Shaping a minibinder for 5-formyltetrahydrofolate cyclo-ligase

A phenylalanine flanked by other nonpolar side chains marked this site on 5-formyltetrahydrofolate cyclo-ligase, an enzyme of folate metabolism from Mycoplasmoides. Around it lay a mostly helical surface, edged by polar residues and a short loop.

Target sequence: MDKNALRKQILQKRMALSTIEKSHLDQKINQKLVAFLTPKPCIKTIALYEPIKNEVTFVDFFFEFLKINQIRAVYPKVISDTEIIFIDQETNTFEPNQIDCFLIPLVGFNKDNYRLGFGKGYYDRYLMQLTRQQPKIGIAYSFQKGDFLADPWDVQLDLIINDE

Starting minibinder, 66 residues long: SSLEEARELIEEYPEIPETPQEITGGIILIRSFIEQGRETGDIEEARREFAELFAVLIELVREANQ

Predicted complex (target, then binder):
Amino acid sequence: MDKNALRKQILQKRMALSTIEKSHLDQKINQKLVAFLTPKPCIKTIALYEPIKNEVTFVDFFFEFLKINQIRAVYPKVISDTEIIFIDQETNTFEPNQIDCFLIPLVGFNKDNYRLGFGKGYYDRYLMQLTRQQPKIGIAYSFQKGDFLADPWDVQLDLIINDE
Amino acid sequence: SSLEEARELIEEYPEIPETPQEITGGIILIRSFIEQGRETGDIEEARREFAELFAVLIELVREANQ
């Protein structure tokens, strides 16, 4: 199946989630996120994302965990056709190596932890700048797993956190 | 009961959270599973899911201390 057909198939499934199904899956994923971060005090700045097209949503107890442990959230901002930067709520820009962990949205992922995005390559280009082996964590529902070949320039994720 | 299952898992994995972040992470997880059980009406399932994730958390704590 070509990548465009796979994107359409996966997005159709994700958009079809009922509110109750999505809430249950998001809660499971957020519980795993808290468990993952809990023993990692070196993660003080974390890259999140703003969910679009029914992506996994971060919930209140996850933000409570970040707040209580003084973990700063930064979010992607598109600045050109090819580039993103990360900013906090006060619009301060953070350099790639100032961010300790990346929670990365995706349309699909494969068995080798490569992501299938929307085809713009923003994250792949950005993540190539990292030099500290910062965790690159894909955030997905389990049904977003697909069979596709990564391109040579694609960045491999360290882990996929999903509802399984 | 689910409390007995959780206790048995804690006894099998005696390393417990010790740092402030480990403690707050554990507390937030416990509260999230309590709320899940209240919202779904299935307290036994929520307790089983908590026990499973808590075992994973203990292994993550062990790995972090190596």

Every structure and outcome here was computed, so statements about binding are predictions and not measurements.

The phenylalanine was the target's Phe65, and the binder met it with its second helix. Binder Ile28 rested against target Phe61, Glu64 and Phe65, while binder Leu29 covered target Gln31, Val34 and Ala35. At one end, binder Gln21 hydrogen bonded to the target's backbone, and at the other, binder Ser32 and Gln36 bonded to target Gln31. The binder's third helix added Leu53 and Leu57. Each trial applied two mutations to the incumbent, the best design so far, so neither mutation was tested alone. Mutated positions always belong to the binder.

Trial 1. Gln21 to Trp and Phe33 to Arg came out far behind the starting design in the prediction. Gln21 had hydrogen bonded to the backbone of target Leu37 and Thr38, and Phe33 had lain against target Gln31. The mutant could not be placed reliably on the target. An indole cannot reproduce an amide's hydrogen bonding, though the new charge may also have hurt.

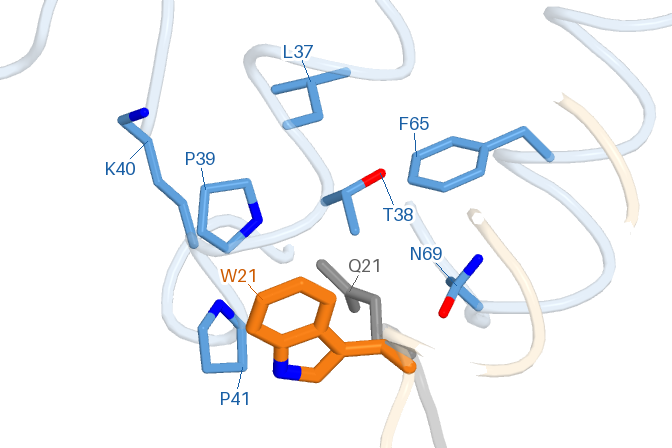
Gln21 to Trp, with the old side chain gray, the new one orange and target residues, including Leu37, Thr38 and Phe65, blue. In every panel, a dashed line is a polar contact in that particular model; the text goes by what most predictions agree on, which may be fewer bonds.

Trial 2. With Gln21 to Met and Leu60 to Val, the design fell far behind. Met21 nestled among target Leu37, Pro41, Phe65, Asn69 and Ile71, and Val60 touched target Pro39. Methionine made none of the backbone hydrogen bonds, which suggested that extra nonpolar contact was a poor exchange for them.

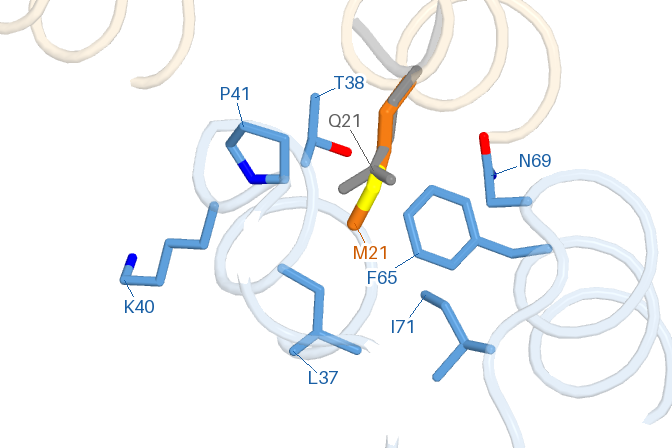
Gln21 to Met among target Leu37, Pro41, Phe65, Asn69 and Ile71.

Trial 3. The prediction put Ile28 to Leu with Gln36 to Glu far behind. Ile28 had packed against the target's phenylalanines and Gln36 had met target Gln27 and Gln31, but no dependable arrangement emerged for the mutant. Even these modest changes moved a branch point and added a negative charge, and either could have spoiled the fit.

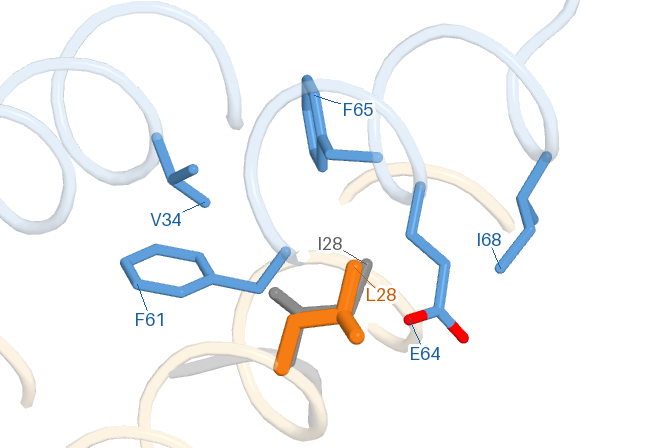
Ile28 to Leu beside target Phe61, Glu64 and Phe65.

Trial 4. Gln21 to Arg, paired with Phe54 to Leu, finished far behind. The binder's placement became uncertain, leaving no new contacts to interpret. Arginine replaced a compact amide at the target's backbone with a long, charged group. Phe54, in the third helix, had made no lasting target contact, so any effect there was probably indirect.

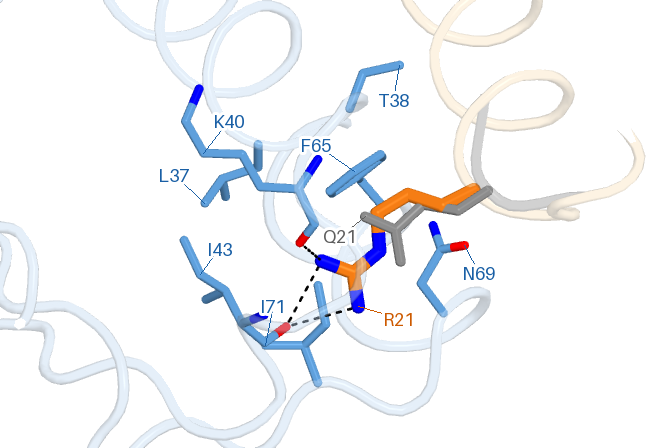
Gln21 to Arg near target Leu37, Thr38, Lys40 and Asn69.

Trial 5. Pro20 to Lys and Ile43 to Pro left the design far behind in the prediction. Pro20 had only grazed target Asn69, whereas Lys20 hydrogen bonded to the backbone of target Ile68. Binder Glu5 gained a salt bridge to target Lys28, but binder Leu53 lost its packing against target Gln31, Lys32 and Ala35. Position 43 stayed outside the interface, although a proline there may have disturbed the third helix.

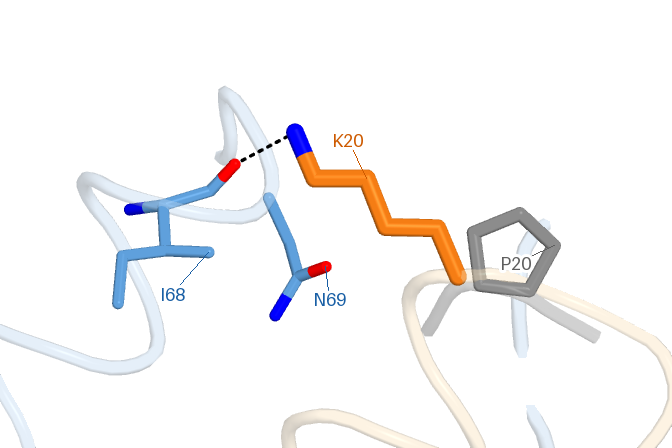
Pro20 to Lys beside target Ile68 and Asn69.

Trial 6. Combining Gln21 to Arg with Glu49 to Val gave a design that came out far behind. Arg21 reached the backbone of target Lys40 and Ile43 instead of Leu37 and Thr38, and Val49 gave up a faint contact with target His24. Binder Leu53 again lost its packing, while binder Glu5 and Leu9 gained contacts. The longer side chain may have tipped the binder away from its original seat.

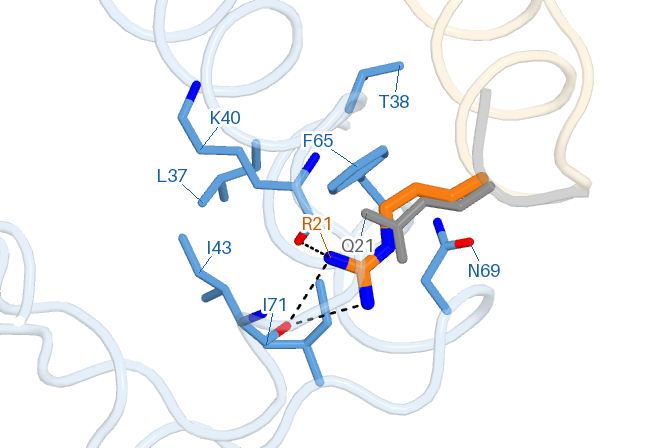
Gln21 to Arg with target Leu37, Thr38, Lys40 and Ile43.

Trial 7. Thr24 to Phe and Ile28 to Phe landed far behind the incumbent. Thr24 had touched target Ile68 and hydrogen bonded to target Asn69, one helical turn from Ile28. No trustworthy complex was predicted for the mutant. Two rings probably crowded a surface suited to smaller side chains, and the threonine hydroxyl was gone as well.

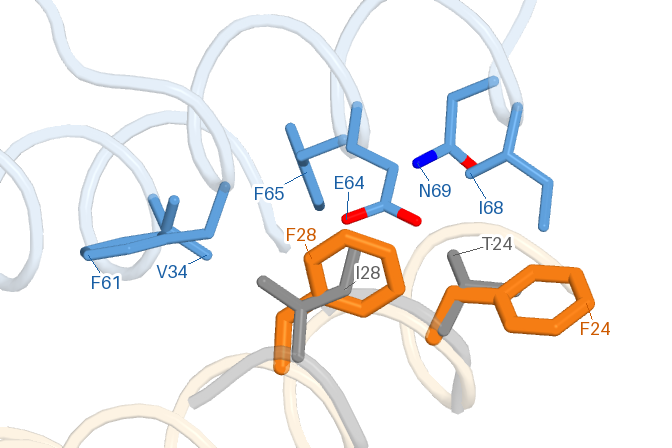
Thr24 to Phe and Ile28 to Phe with target Phe61, Phe65, Ile68 and Asn69.

Trial 8. Phe50 to Met and Leu60 to Asn came out ahead in the prediction, and both were carried forward in the new incumbent. Leu60 had brushed target Ala35, Phe36 and Pro39, while Asn60 made no stable contact. Position 50 held none before or after. The contacts of these third-helix residues did not explain the gain.

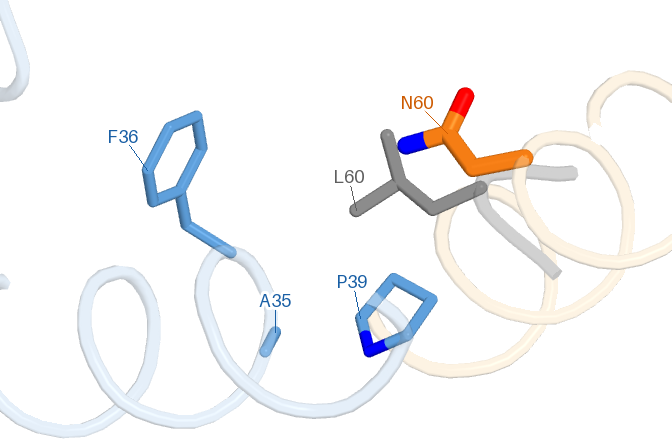
Leu60 to Asn near target Ala35, Phe36 and Pro39.

Trial 9. Leu29 to Ser with Leu57 to Arg fell far behind the new incumbent. Both leucines had covered target Ala35, with Leu29 extending to target Gln31 and Val34, and Leu57 to target Thr38 and Pro39. The mutant found no convincing position. A small hydroxyl and a charged side chain were presumably poor covers for this largely nonpolar patch.

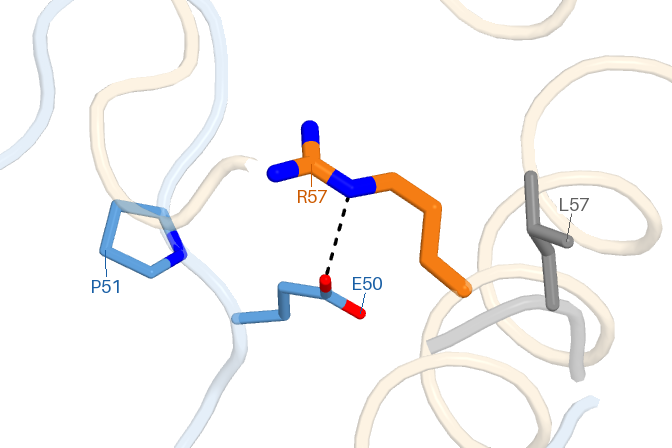
Leu57 to Arg, with the old binder laid onto the new pose, near target Glu50 and Pro51.

Trial 10. After Ile28 to Thr and Leu57 to Phe, the design came out behind. Thr28 touched target Val34 and Phe61 but no longer Glu64 or Phe65. Phe57 kept target Thr38 and lost Ala35 and Pro39. Threonine seemed too small and polar for the aromatic patch, and the rigid ring seemed to fit less well than leucine.

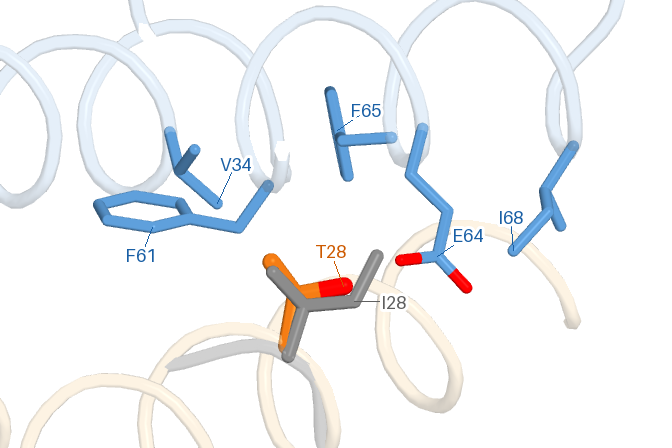
Ile28 to Thr with target Val34, Phe61, Glu64 and Phe65.

Trial 11. Glu39 to Ile and Leu57 to Gly ended far behind in the prediction. Glu39 had only skimmed target Gln27, and neither new residue held a target contact. Losing Leu57 was the likelier cause, since glycine removed its packing and also tends to loosen helices.

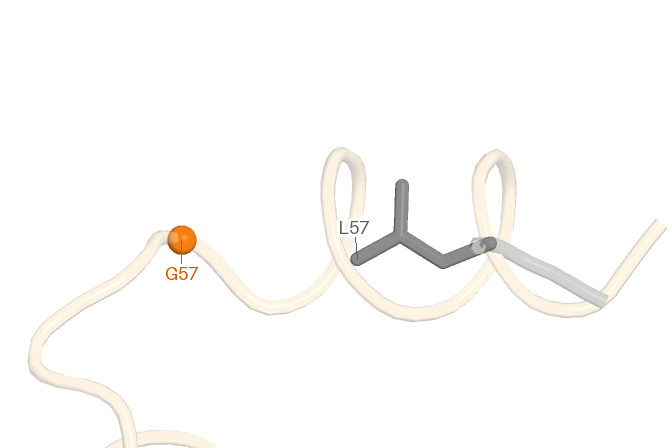
Leu57 to Gly, with the old binder laid onto the new pose and no target residue near enough to draw.

Trial 12. Glu22 to Gln and Asn60 to Ala moved the design ahead, and it became the incumbent. Gln22 lay against target Thr38 just as the glutamate had, while Ala60 gained a contact with target Pro39. A methyl group suits both a proline ring and a helix, so alanine plausibly helped, but removing the charge at position 22 may have contributed too.

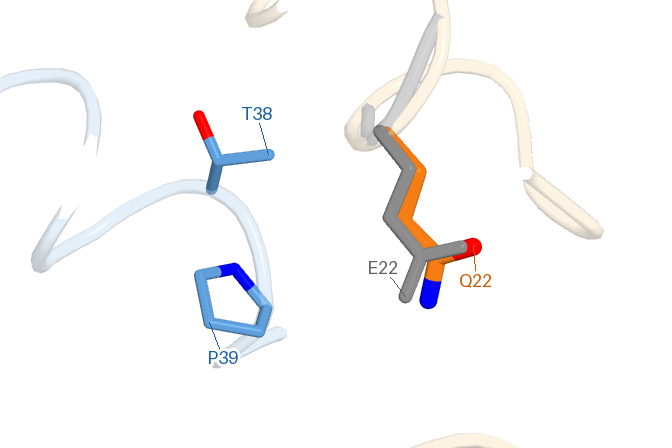
Glu22 to Gln beside target Thr38 and Pro39.

Trial 13. Gln21 to Arg together with Gly25 to Ala came out behind. In this incumbent, Gln21 bonded to the backbone of target Leu37, Thr38 and Lys40, and of these bonds Arg21 kept only the one to Leu37. Ala25 pressed against target Thr38 and Phe65, which glycine had scarcely reached. Binder Thr24 lost its bond to target Asn69 and binder Leu29 left target Ala35, as though the helix had been nudged outward.

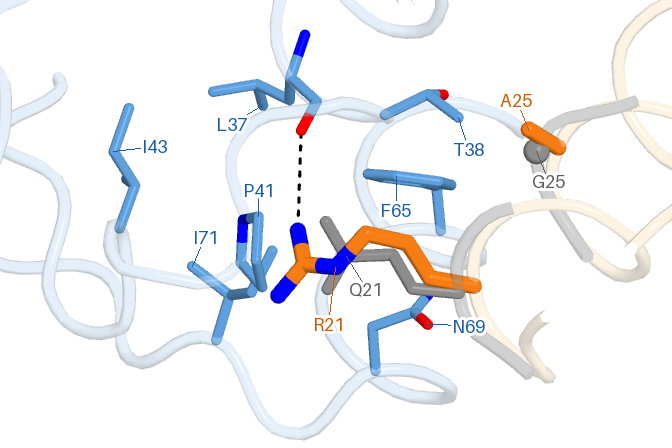
Gln21 to Arg and Gly25 to Ala with target Leu37, Thr38, Phe65 and Asn69.

Trial 14. The prediction placed Gly25 to Ala with Glu35 to Gln behind the incumbent. Position 35 had no steady partner in either form. Ala25 again met target Thr38 and Phe65, and binder Leu29 again lost target Ala35. Binder Gln21 also lost its packing against target Thr38 and its bond to target Lys40. The repetition suggested that even a methyl group at position 25 acted as a wedge.

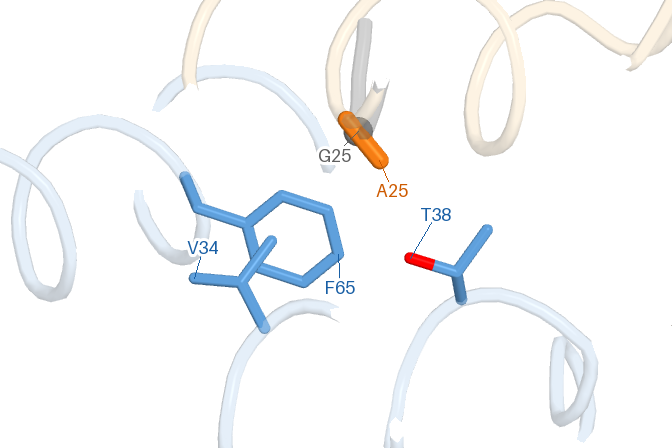
Gly25 to Ala facing target Val34, Thr38 and Phe65.

Trial 15. Gln21 to Lys and Gln36 to Glu came out far behind. Lys21 kept the backbone bonds to target Leu37 and Lys40 but missed the one to Thr38, and Glu36 still bonded to target Gln31. So small a change in contacts hardly explained so large a drop. One possible cost was drawing charged groups out of water into places that neutral amides had filled.

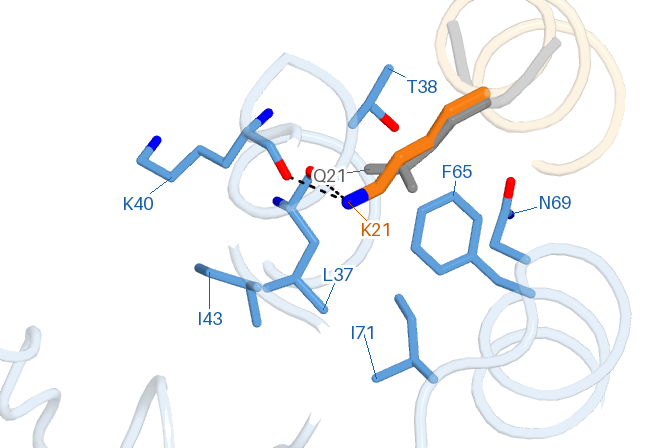
Gln21 to Lys near target Leu37, Thr38 and Lys40.

Trial 16. A design carrying Leu29 to Val and Ala60 to Val finished far behind in the prediction. Val29 retained target Val34 but fell short of Gln31 and Ala35, while Val60 touched target Pro39 as alanine had. Lost reach at position 29 was the visible explanation, though valine's weaker preference for helices could have mattered at either position.

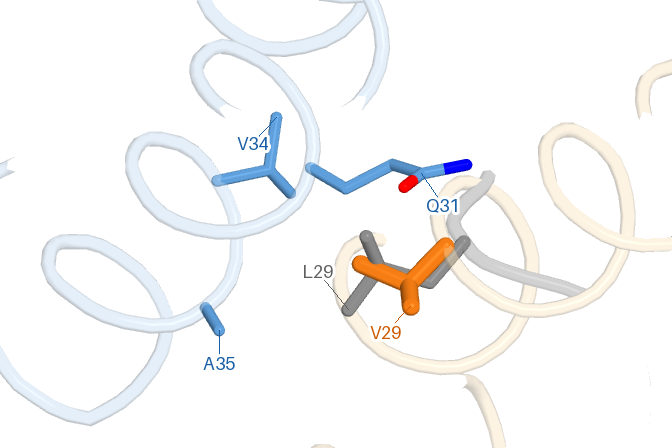
Leu29 to Val with target Gln31, Val34 and Ala35.

Trial 17. Pro20 to Lys plus Gln21 to Arg put the design far behind. Lys20 engaged target Ile68, and Arg21 spread across the target's loop, bonding to the backbone of its Leu37, Lys40 and Ile43. Yet binder Leu53 came away from target Gln31, Lys32 and Ala35, as in trials 5 and 6. Richer contact at this end apparently came at the third helix's expense.

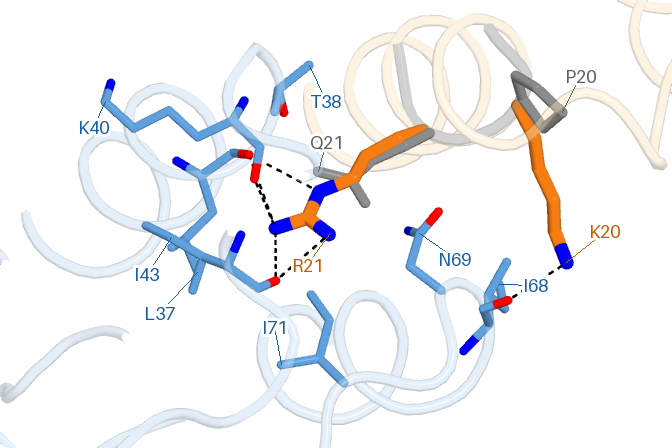
Pro20 to Lys and Gln21 to Arg with target Leu37, Lys40, Ile43 and Ile68.

Trial 18. With Gln21 to Leu and Leu53 to Thr, the design came out behind. Leu21 packed against target Thr38, Pro41, Phe65 and Asn69, but its side chain could form no hydrogen bonds. The shorter Thr53 lost target Lys32 and only grazed Gln31 and Ala35. Either the polar loss or the packing loss could have accounted for the result.

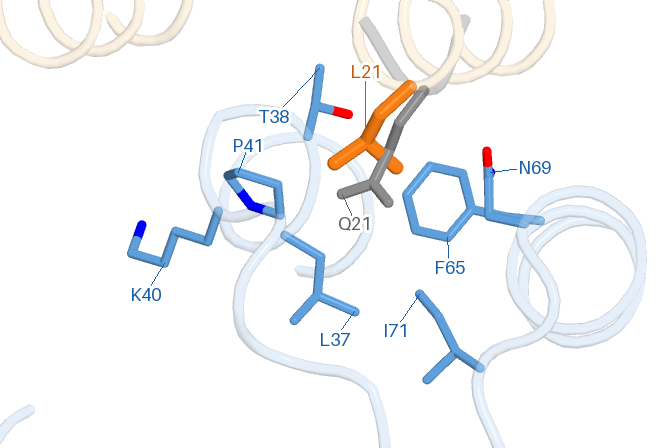
Gln21 to Leu among target Thr38, Pro41, Phe65 and Asn69.

Trial 19. Gln22 to Arg and Leu29 to Ile came out about level in the prediction, and the incumbent stayed. Arg22 still lay against target Thr38, and Ile29 held target Val34 and Ala35 while releasing Gln31. Binder Leu57 took over target Pro39 from binder Ala60, and binder Gln21 lost its packing against target Thr38. Unlike valine, isoleucine still reached target Ala35, which may be why it was tolerated.

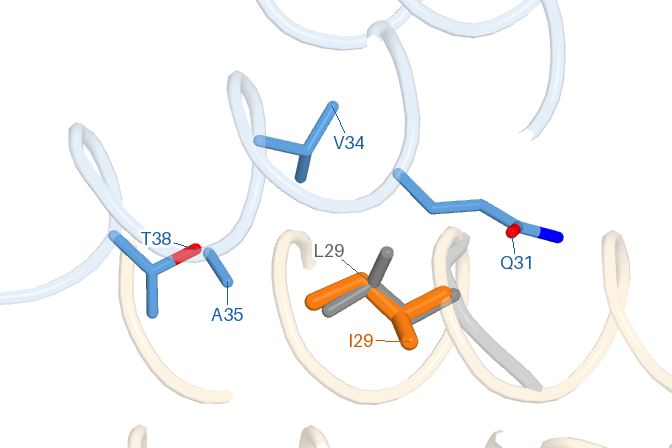
Leu29 to Ile with target Gln31, Val34, Ala35 and Thr38.

The best design was therefore the one from trial 12, which differed from the start by Glu22 to Gln, Phe50 to Met and Leu60 to Ala. It came out far ahead of the starting design in the prediction, and its interface was modelled with confidence.

Final sequence: SSLEEARELIEEYPEIPETPQQITGGIILIRSFIEQGRETGDIEEARREMAELFAVLIEAVREANQ

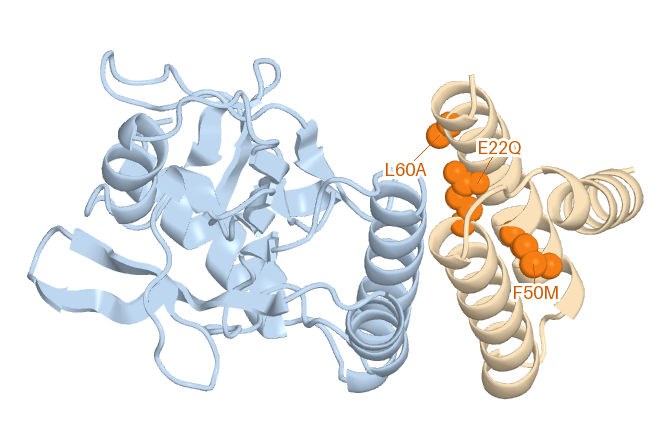
The final complex, with the target pale blue, the binder pale orange and side chains that differ from the start shown as orange spheres.

The predictions favored keeping the center of the interface and adjusting its margins, although paired mutations left each residue's share an inference. At binder position 21 they favored glutamine, a neutral amide that bonded to the backbone of target Leu37, Thr38 and Lys40. Every design that replaced it fell behind. They also favored glycine at 25 for close approach, isoleucine at 28 against target Phe61 and Phe65, and leucine or isoleucine at 29 across target Val34 and Ala35. Leucines at 53 and 57 supplied the third helix's main packing.

Around this center, the favored design kept hydrogen bonds from binder Thr24 to target Asn69 and from binder Ser32 and Gln36 to target Gln31, along with a salt bridge from binder Arg31 to target Glu64, though Arg31 and Ser32 were never varied. Binder position 22 appeared to accept several long polar side chains, and a small alanine at 60 suited target Pro39. The predictions went against designs that put bulky rings or new charges in the center, shortened the packing leucines, or gained contacts near the target's loop while pulling binder Leu53 off the surface.